# Side-chain replacements in a minibinder against a Roseburia chemotaxis protein

A lone aromatic residue, a phenylalanine, sat among the largely aliphatic and polar helical side chains of the site studied here. The target was methyl-accepting chemotaxis protein IV of Roseburia intestinalis, possibly a single domain of it. All structures and changes in binding were computed, and none was measured.

Target sequence: MEDSKKQMAQMREAMDKIQESSKQVVGVIKAIKDIASQTNILSLNASIEAARAGEAGKGFAVVAGEIGGLADESADAVNTTRNLINVSLDEIEKGNTIVNDVIASLDNAVERVRIANGMIQETAQVADVQMKSIDQIRDGIRDMSQVVSDNSAMAEETSATSEELAAQSVTLNELVQKFELE

Starting binder, 66 residues: PPPSPEELREFFERLERRSELFAELQDAFRRDPGSPEYREIIRRYAAVAEADGDYEFAERLLRALS

Predicted starting complex, target first:
Amino acid sequence: MEDSKKQMAQMREAMDKIQESSKQVVGVIKAIKDIASQTNILSLNASIEAARAGEAGKGFAVVAGEIGGLADESADAVNTTRNLINVSLDEIEKGNTIVNDVIASLDNAVERVRIANGMIQETAQVADVQMKSIDQIRDGIRDMSQVVSDNSAMAEETSATSEELAAQSVTLNELVQKFELE
Amino acid sequence: PPPSPEELREFFERLERRSELFAELQDAFRRDPGSPEYREIIRRYAAVAEADGDYEFAERLLRALS
Repeated sequence: MEDSKKQMAQMREAMDKIQESSKQVVGVIKAIKDIASQTNILSLNASIEAARAGEAGKGFAVVAGEIGGLADESADAVNTTRNLINVSLDEIEKGNTIVNDVIASLDNAVERVRIANGMIQETAQVADVQMKSIDQIRDGIRDMSQVVSDNSAMAEETSATSEELAAQSVTLNELVQKFELE
Repeated sequence: PPPSPEELREFFERLERRSELFAELQDAFRRDPGSPEYREIIRRYAAVAEADGDYEFAERLLRALS
């Protein structure tokens, strides 16, 4: 993203240089327009001089007319060029707006990444707490396994005691039967 | 459509050549409008116009010498 912002700054700098160059060209065009106007006046004066010389001035009059026509063509070319420069300046302004919009979009993207990073960090903290809870559950399962083991041992002892009691009951029963006979 | 940079360059080169000859012609005209020097400059102007392909103008200019 920093590379993209650098590229946008370079683009803006290039567009600023084009704008400055275009404004300089406008100044030159204005000077050419003034020269064309002055040439038109000079050609008119030359035509008047030629007319005063009668036949001797006919060639000069023809050239003076052509110079006036070239001055008119120059003025038209200047106006056309000026209009093209104005279109270019409008496009530069549009380009600068687009650059500003891109920079704003990049800033928003950086902020969204920062927020996402914070959410990832919070998730890691919750996962750590969950791991500690799982460790406690594992210890509890170990304790339950020991209780099951103890209960199994107790069941075996109870079974053995029950067998012993059954044997004693048989012995006692046999003693009682000996006294009933008589 | 706008003129190409090449078309503008050619126009201004033509304008420069014609302006230089015009200045020479004006000087010669002011000194002596009937002089051989003045008439020679007009013939040179016509030759330049012919070289540029401007035959109708060159003919009109040479006719003005008659």

Initially, the binder's first helix laid Phe22, Leu25, Gln26 and Phe29 against that phenylalanine, target Phe60, while its second and third helices met the stretch around target Val63 and Glu66. Each round modified the best design so far, the incumbent, and was judged against it.

## Round 1: P5L + Q26F + R60K

The prediction for P5L + Q26F + R60K was no appreciable difference. In the first helix, Leu5 reached target Val25, and Phe26 extended beyond the glutamine's contact with target Phe60 to Leu42, Asn45, Ala46 and Glu49. In the third, Lys60 paired with target Glu66. Lost salt bridges from binder Arg14 and Arg30 may have offset these gains. The starting design remained the incumbent.

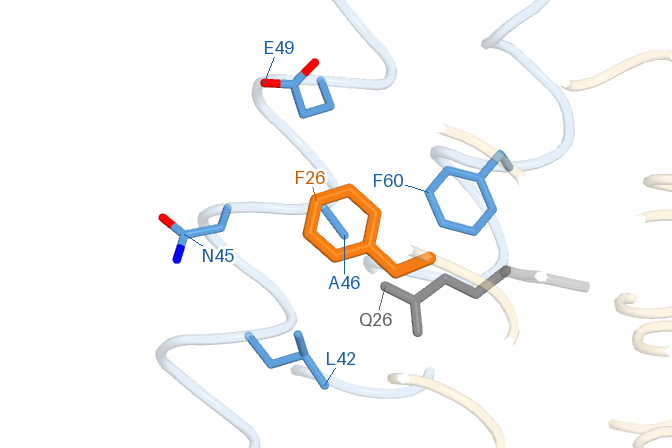
Q26F beside target Leu42, Asn45, Ala46, Glu49 and Phe60, with the old side chain gray, the new one orange and target residues blue. Dashes in these pictures mark polar contacts in a single prediction; the text follows the consensus of the predictions, so the two can differ.

## Round 2: F12Y + R60K

With F12Y + R60K, the binder was predicted to bind less readily. Tyr12, in the first helix, met target Ile32 where phenylalanine had lacked a steady partner, and Lys60 rested on target Val62, which arginine had only grazed. These contacts did not explain the decline, and the pair was dropped.

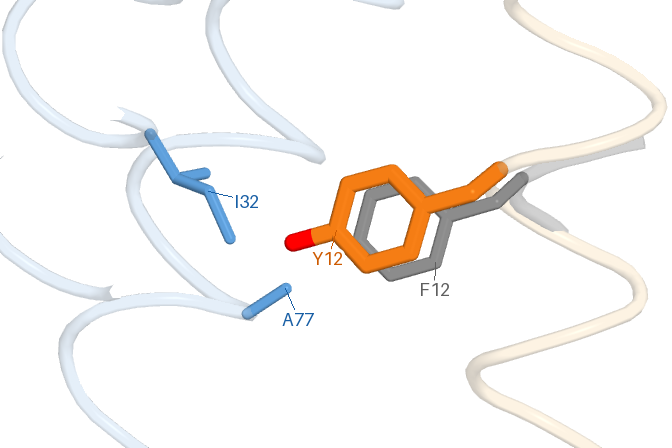
F12Y with target Ile32 and Ala77.

## Round 3: P5L + D54M + R60K

Against P5L + D54M + R60K, the incumbent held the predicted advantage. Met54 replaced a loop aspartate lying near the like charge of target Glu66, and packed against that residue. Any relief was apparently insufficient: Leu5 found no stable contact, Lys60 scarcely reached target Val62, and binder Phe22 lost target Ala64.

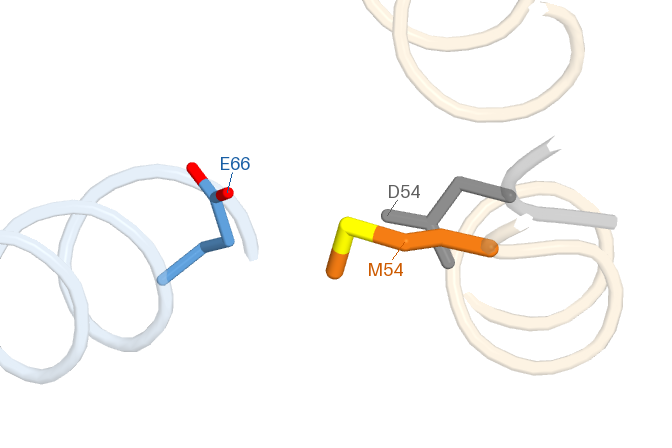
D54M with target Glu66.

## Round 4: Q26E + Y38F + D54N

Q26E + Y38F + D54N was predicted to be far worse, and no reliable pose emerged. Asn54 removed the charge near target Glu66, but Glu26 introduced one at a position that had touched target Phe60. Phe38, in the second helix, lacked the hydroxyl suited to tyrosine's hydrogen bonds with the target backbone at Ala56 and Phe60. The cause could not be isolated.

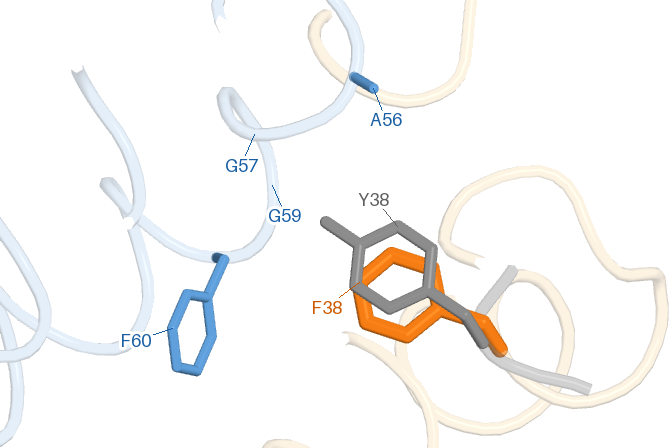
Y38F with target Ala56, Gly57, Gly59 and Phe60.

## Round 5: L15F + Y45T

Carrying L15F + Y45T, the binder was expected to bind less well, though its placement was uncertain. Leu15 of the first helix had rested on target Leu70, and Tyr45 of the second had covered target Val63 and hydrogen-bonded to Glu66. Crowding at 15 or lost reach at 45 were both plausible, and neither replacement was kept.

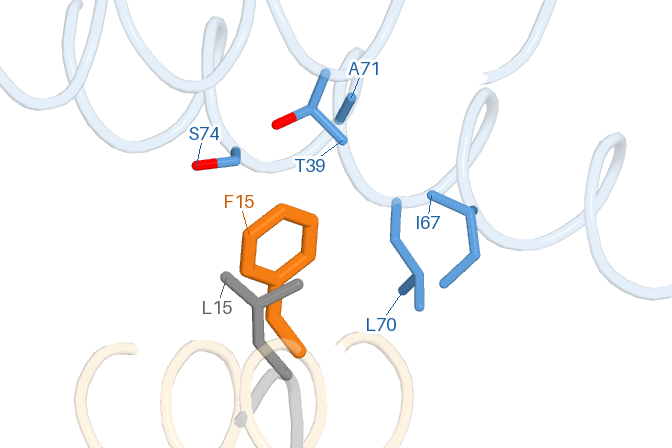
L15F with target Thr39, Ile67, Leu70, Ala71 and Ser74.

## Round 6: Q26F + Y45F + R60K

Q26F + Y45F + R60K had a large predicted advantage and became the incumbent. Phe26 again spread across target Leu42, Asn45, Ala46, Glu49 and Phe60. Phe45 gave up tyrosine's contacts with target Val63 and Glu66 and merely brushed Ile67, while Lys60 formed a salt bridge to target Glu66.

The pose shifted, bringing binder Pro3 onto target Thr81 and binder Pro5 and Leu8 onto target Val25, while the salt bridges of binder Arg14 and Arg18 disappeared. Since Q26F and R60K had brought no gain alongside P5L, losing the hydroxyl at 45 may have helped the binder resettle, although Y45F was never tested alone.

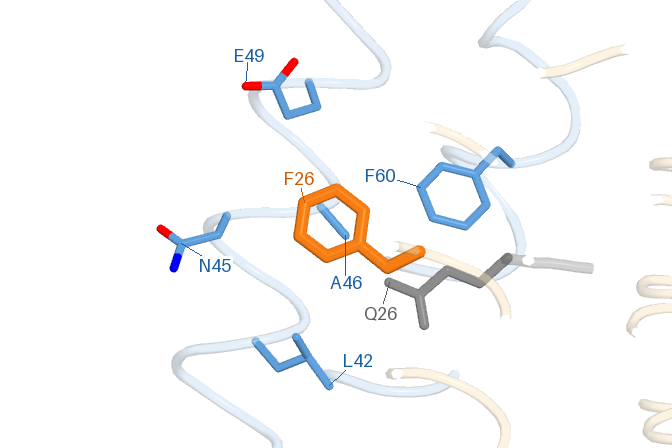
Q26F with target Leu42, Asn45, Ala46, Glu49 and Phe60.

## Round 7: F26M + Y38W

The computed verdict on F26M + Y38W was far worse. Met26 retained only target Asn45 and Ala46. Trp38 packed against target Phe60, which tyrosine had by now hardly touched, but binder Phe22 lost target Phe60 and Val63, and binder Leu15 lost target Leu70. Disruption of this hydrophobic packing probably outweighed a restored salt bridge between binder Arg30 and target Glu49.

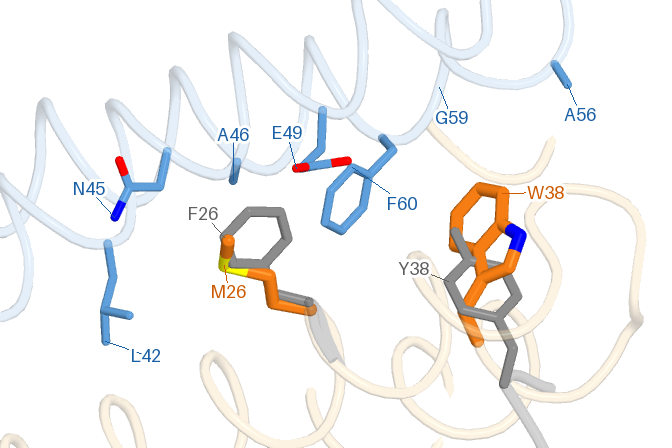
F26M and Y38W with target Leu42, Asn45, Ala46, Glu49, Ala56, Gly59 and Phe60.

## Round 8: R9K + L15M

With R9K + L15M, the binder was predicted to bind much as before, and the incumbent stayed. In the first helix, Lys9 preserved arginine's packing on target Val28. Met15 kept target Ile35 and exchanged Leu70 for Ala36 and Ser74, apparently an even trade for a flexible hydrophobic side chain.

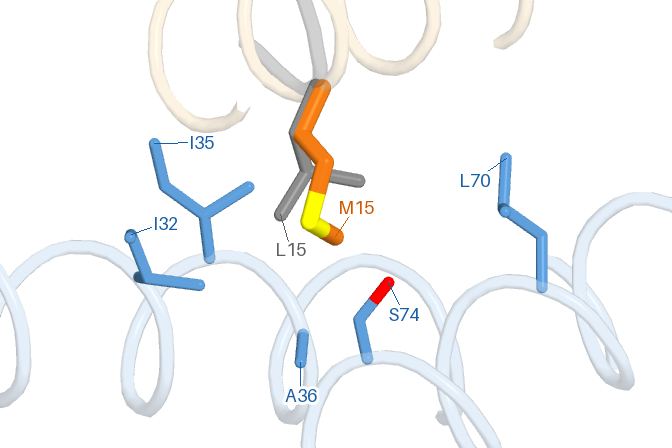
L15M with target Ile32, Ile35, Ala36, Leu70 and Ser74.

## Round 9: R30N + Y38K

Set against R30N + Y38K, the incumbent was strongly favored in prediction, and the variant could not be placed with confidence. Arg30, in the first helix, had lain against target Glu49, whereas Tyr38 had only skimmed target Phe60. Such modest contacts did not readily account for so large a loss.

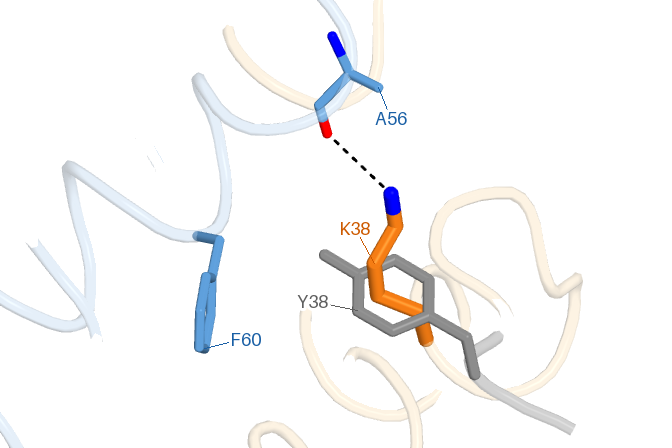
Y38K with target Ala56 and Phe60.

## Round 10: E16S + Y38R + A64Q

E16S + Y38R + A64Q made little predicted difference and was not retained. Ser16, like the glutamate, only grazed target Ile35, and Arg38 had no steady partner. Gln64, in the third helix, kept alanine's packing on target Gly59, hydrogen-bonded to its backbone and reached Val63. An aromatic residue at 38 thus seemed dispensable, at least in this combination.

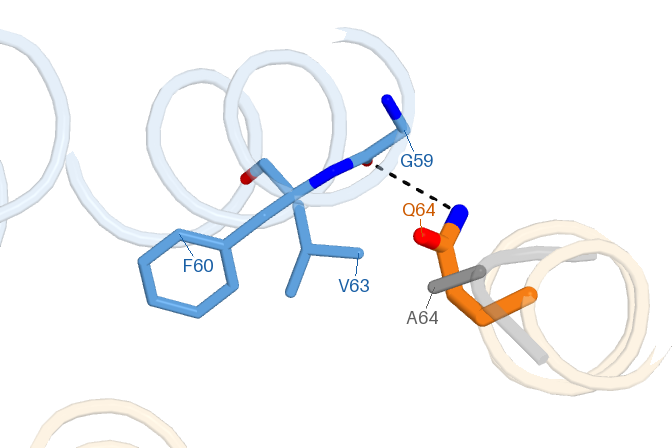
A64Q with target Gly59, Phe60 and Val63.

## Round 11: F12Y + E16K

Given F12Y + E16K, the binder was predicted to bind more readily, and this variant became the incumbent. Tyr12 covered target Ala31, Ile32 and Ile35 just as phenylalanine had, and Lys16 remained marginal to Ile35. Binder Leu8 gained target Ile32 and binder Ser19 gained target Ile35, but both contacts had also appeared in round 10 without benefit, leaving the improvement largely unexplained. F12Y had been part of a weaker variant in round 2, so its value may have depended on the pose or its companion.

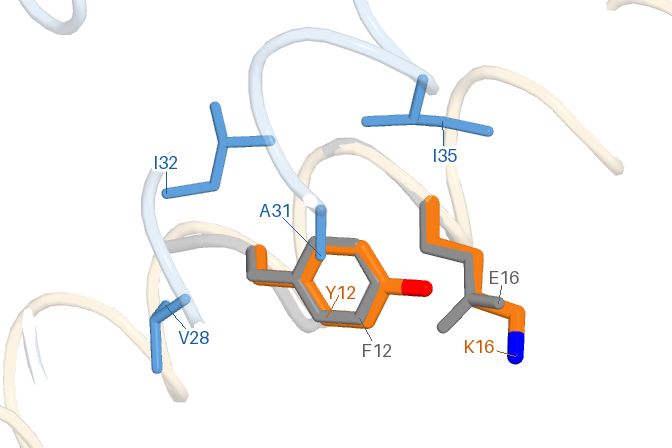
F12Y and E16K with target Val28, Ala31, Ile32 and Ile35.

## Round 12: Y12V + L25F + K60L

Compared with Y12V + L25F + K60L, the incumbent had the predicted advantage. The smaller Val12 held only target Ile32, and Leu60 forfeited the salt bridge to target Glu66. Phe25 and Leu60 both gained target Val63, but this presumably failed to repay the lost ring and charge.

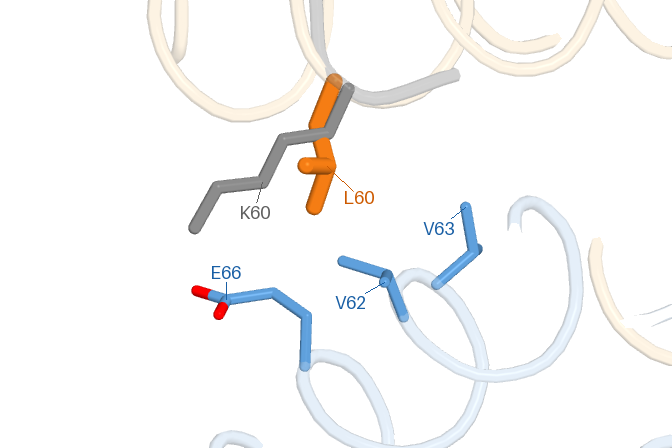
K60L with target Val62, Val63 and Glu66.

## Round 13: L15I + K60I + L61K

L15I + K60I + L61K was computed to be worse and was discarded. Ile15 kept target Ile35 but lost Ala36 and Leu70, perhaps because it branches close to the backbone. Ile60 touched target Glu66 without being able to pair with its charge, while Lys61 maintained leucine's contact with target Val63.

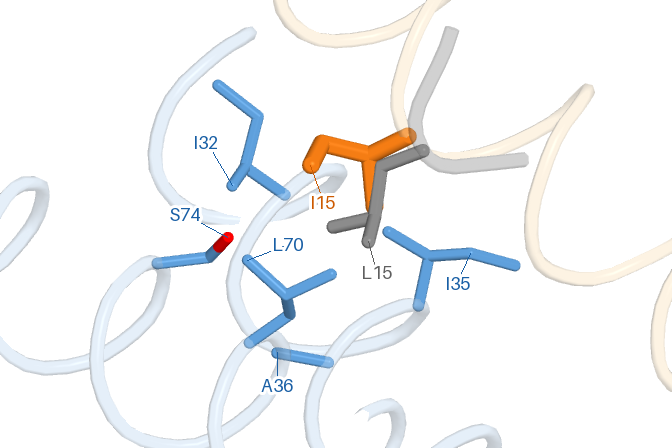
L15I with target Ile32, Ile35, Ala36, Leu70 and Ser74.

## Round 14: F22Q + F29V

With F22Q + F29V, the binder was expected to bind far less readily, and no dependable pose was obtained. Phe22 had lain among target Leu42, Ser43, Ala46, Phe60, Val63, Ala64 and Ile67, and Phe29 over target Glu49, Ala50, Ala53, Gly57 and Phe60. Small target residues leave room for rings, which polar glutamine and short valine probably could not replace. Their separate costs remained unknown.

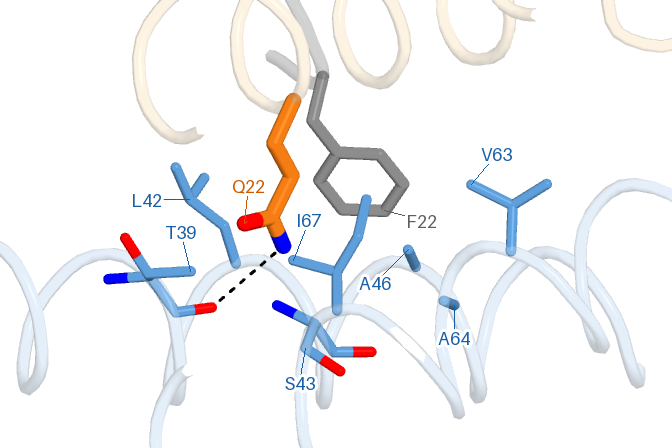
F22Q with target Thr39, Leu42, Ser43, Ala46, Val63, Ala64 and Ile67.

## Round 15: S19Y + F26L

S19Y + F26L and the incumbent were roughly tied in predicted binding, so the incumbent stood. Tyr19, in the first helix, exchanged serine's hydrogen bond to target Thr39 for one to Gln38 and reached Leu42. Leu26 kept the ring's partners except target Asn45, suggesting that a branched aliphatic residue could serve here, at least alongside Tyr19.

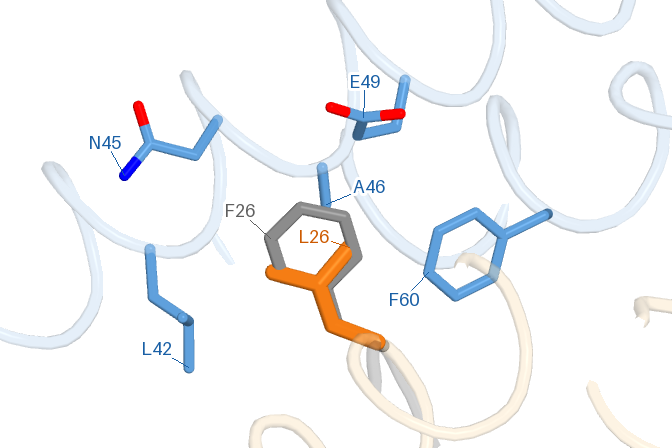
F26L with target Leu42, Asn45, Ala46, Glu49 and Phe60.

## The resulting design

The best design came from round 11 and carried F12Y + E16K + Q26F + Y45F + R60K. It was predicted to bind far better than the starting design, with a confidently modelled interface.

Final sequence: PPPSPEELREFYERLKRRSELFAELFDAFRRDPGSPEYREIIRRFAAVAEADGDYEFAEKLLRALS

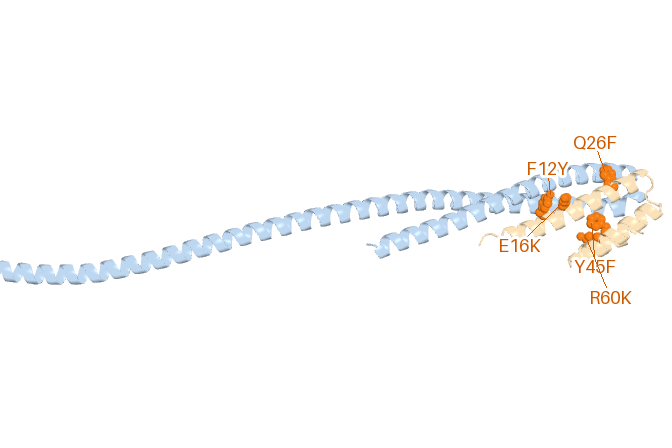
The final complex, with the target pale blue, the binder pale orange and side chains that differ from the start as orange spheres.

## What the target wants

The predictions favored a long hydrophobic face on the binder's first helix. Phenylalanines at 22, 26 and 29 surrounded target Phe60 and covered the small residues nearby, with leucine a possible alternative at 26. Toward the binder's amino terminus, Leu8, an aromatic residue at 12 and leucine or methionine at 15 suited the target patch around Ile32 and Ile35, while Ser19 supplied a hydrogen bond to target Thr39. Elsewhere, the favored design had phenylalanine at 45, Phe57 and Leu61 against target Val63, and Lys60 paired with target Glu66.

The predictions argued against small or polar substitutes for the rings at 22 and 29, glutamate or methionine at 26, valine at 12, isoleucine or phenylalanine at 15, and uncharged residues at 60. Because every variant combined replacements, these preferences remained inferences about individual positions.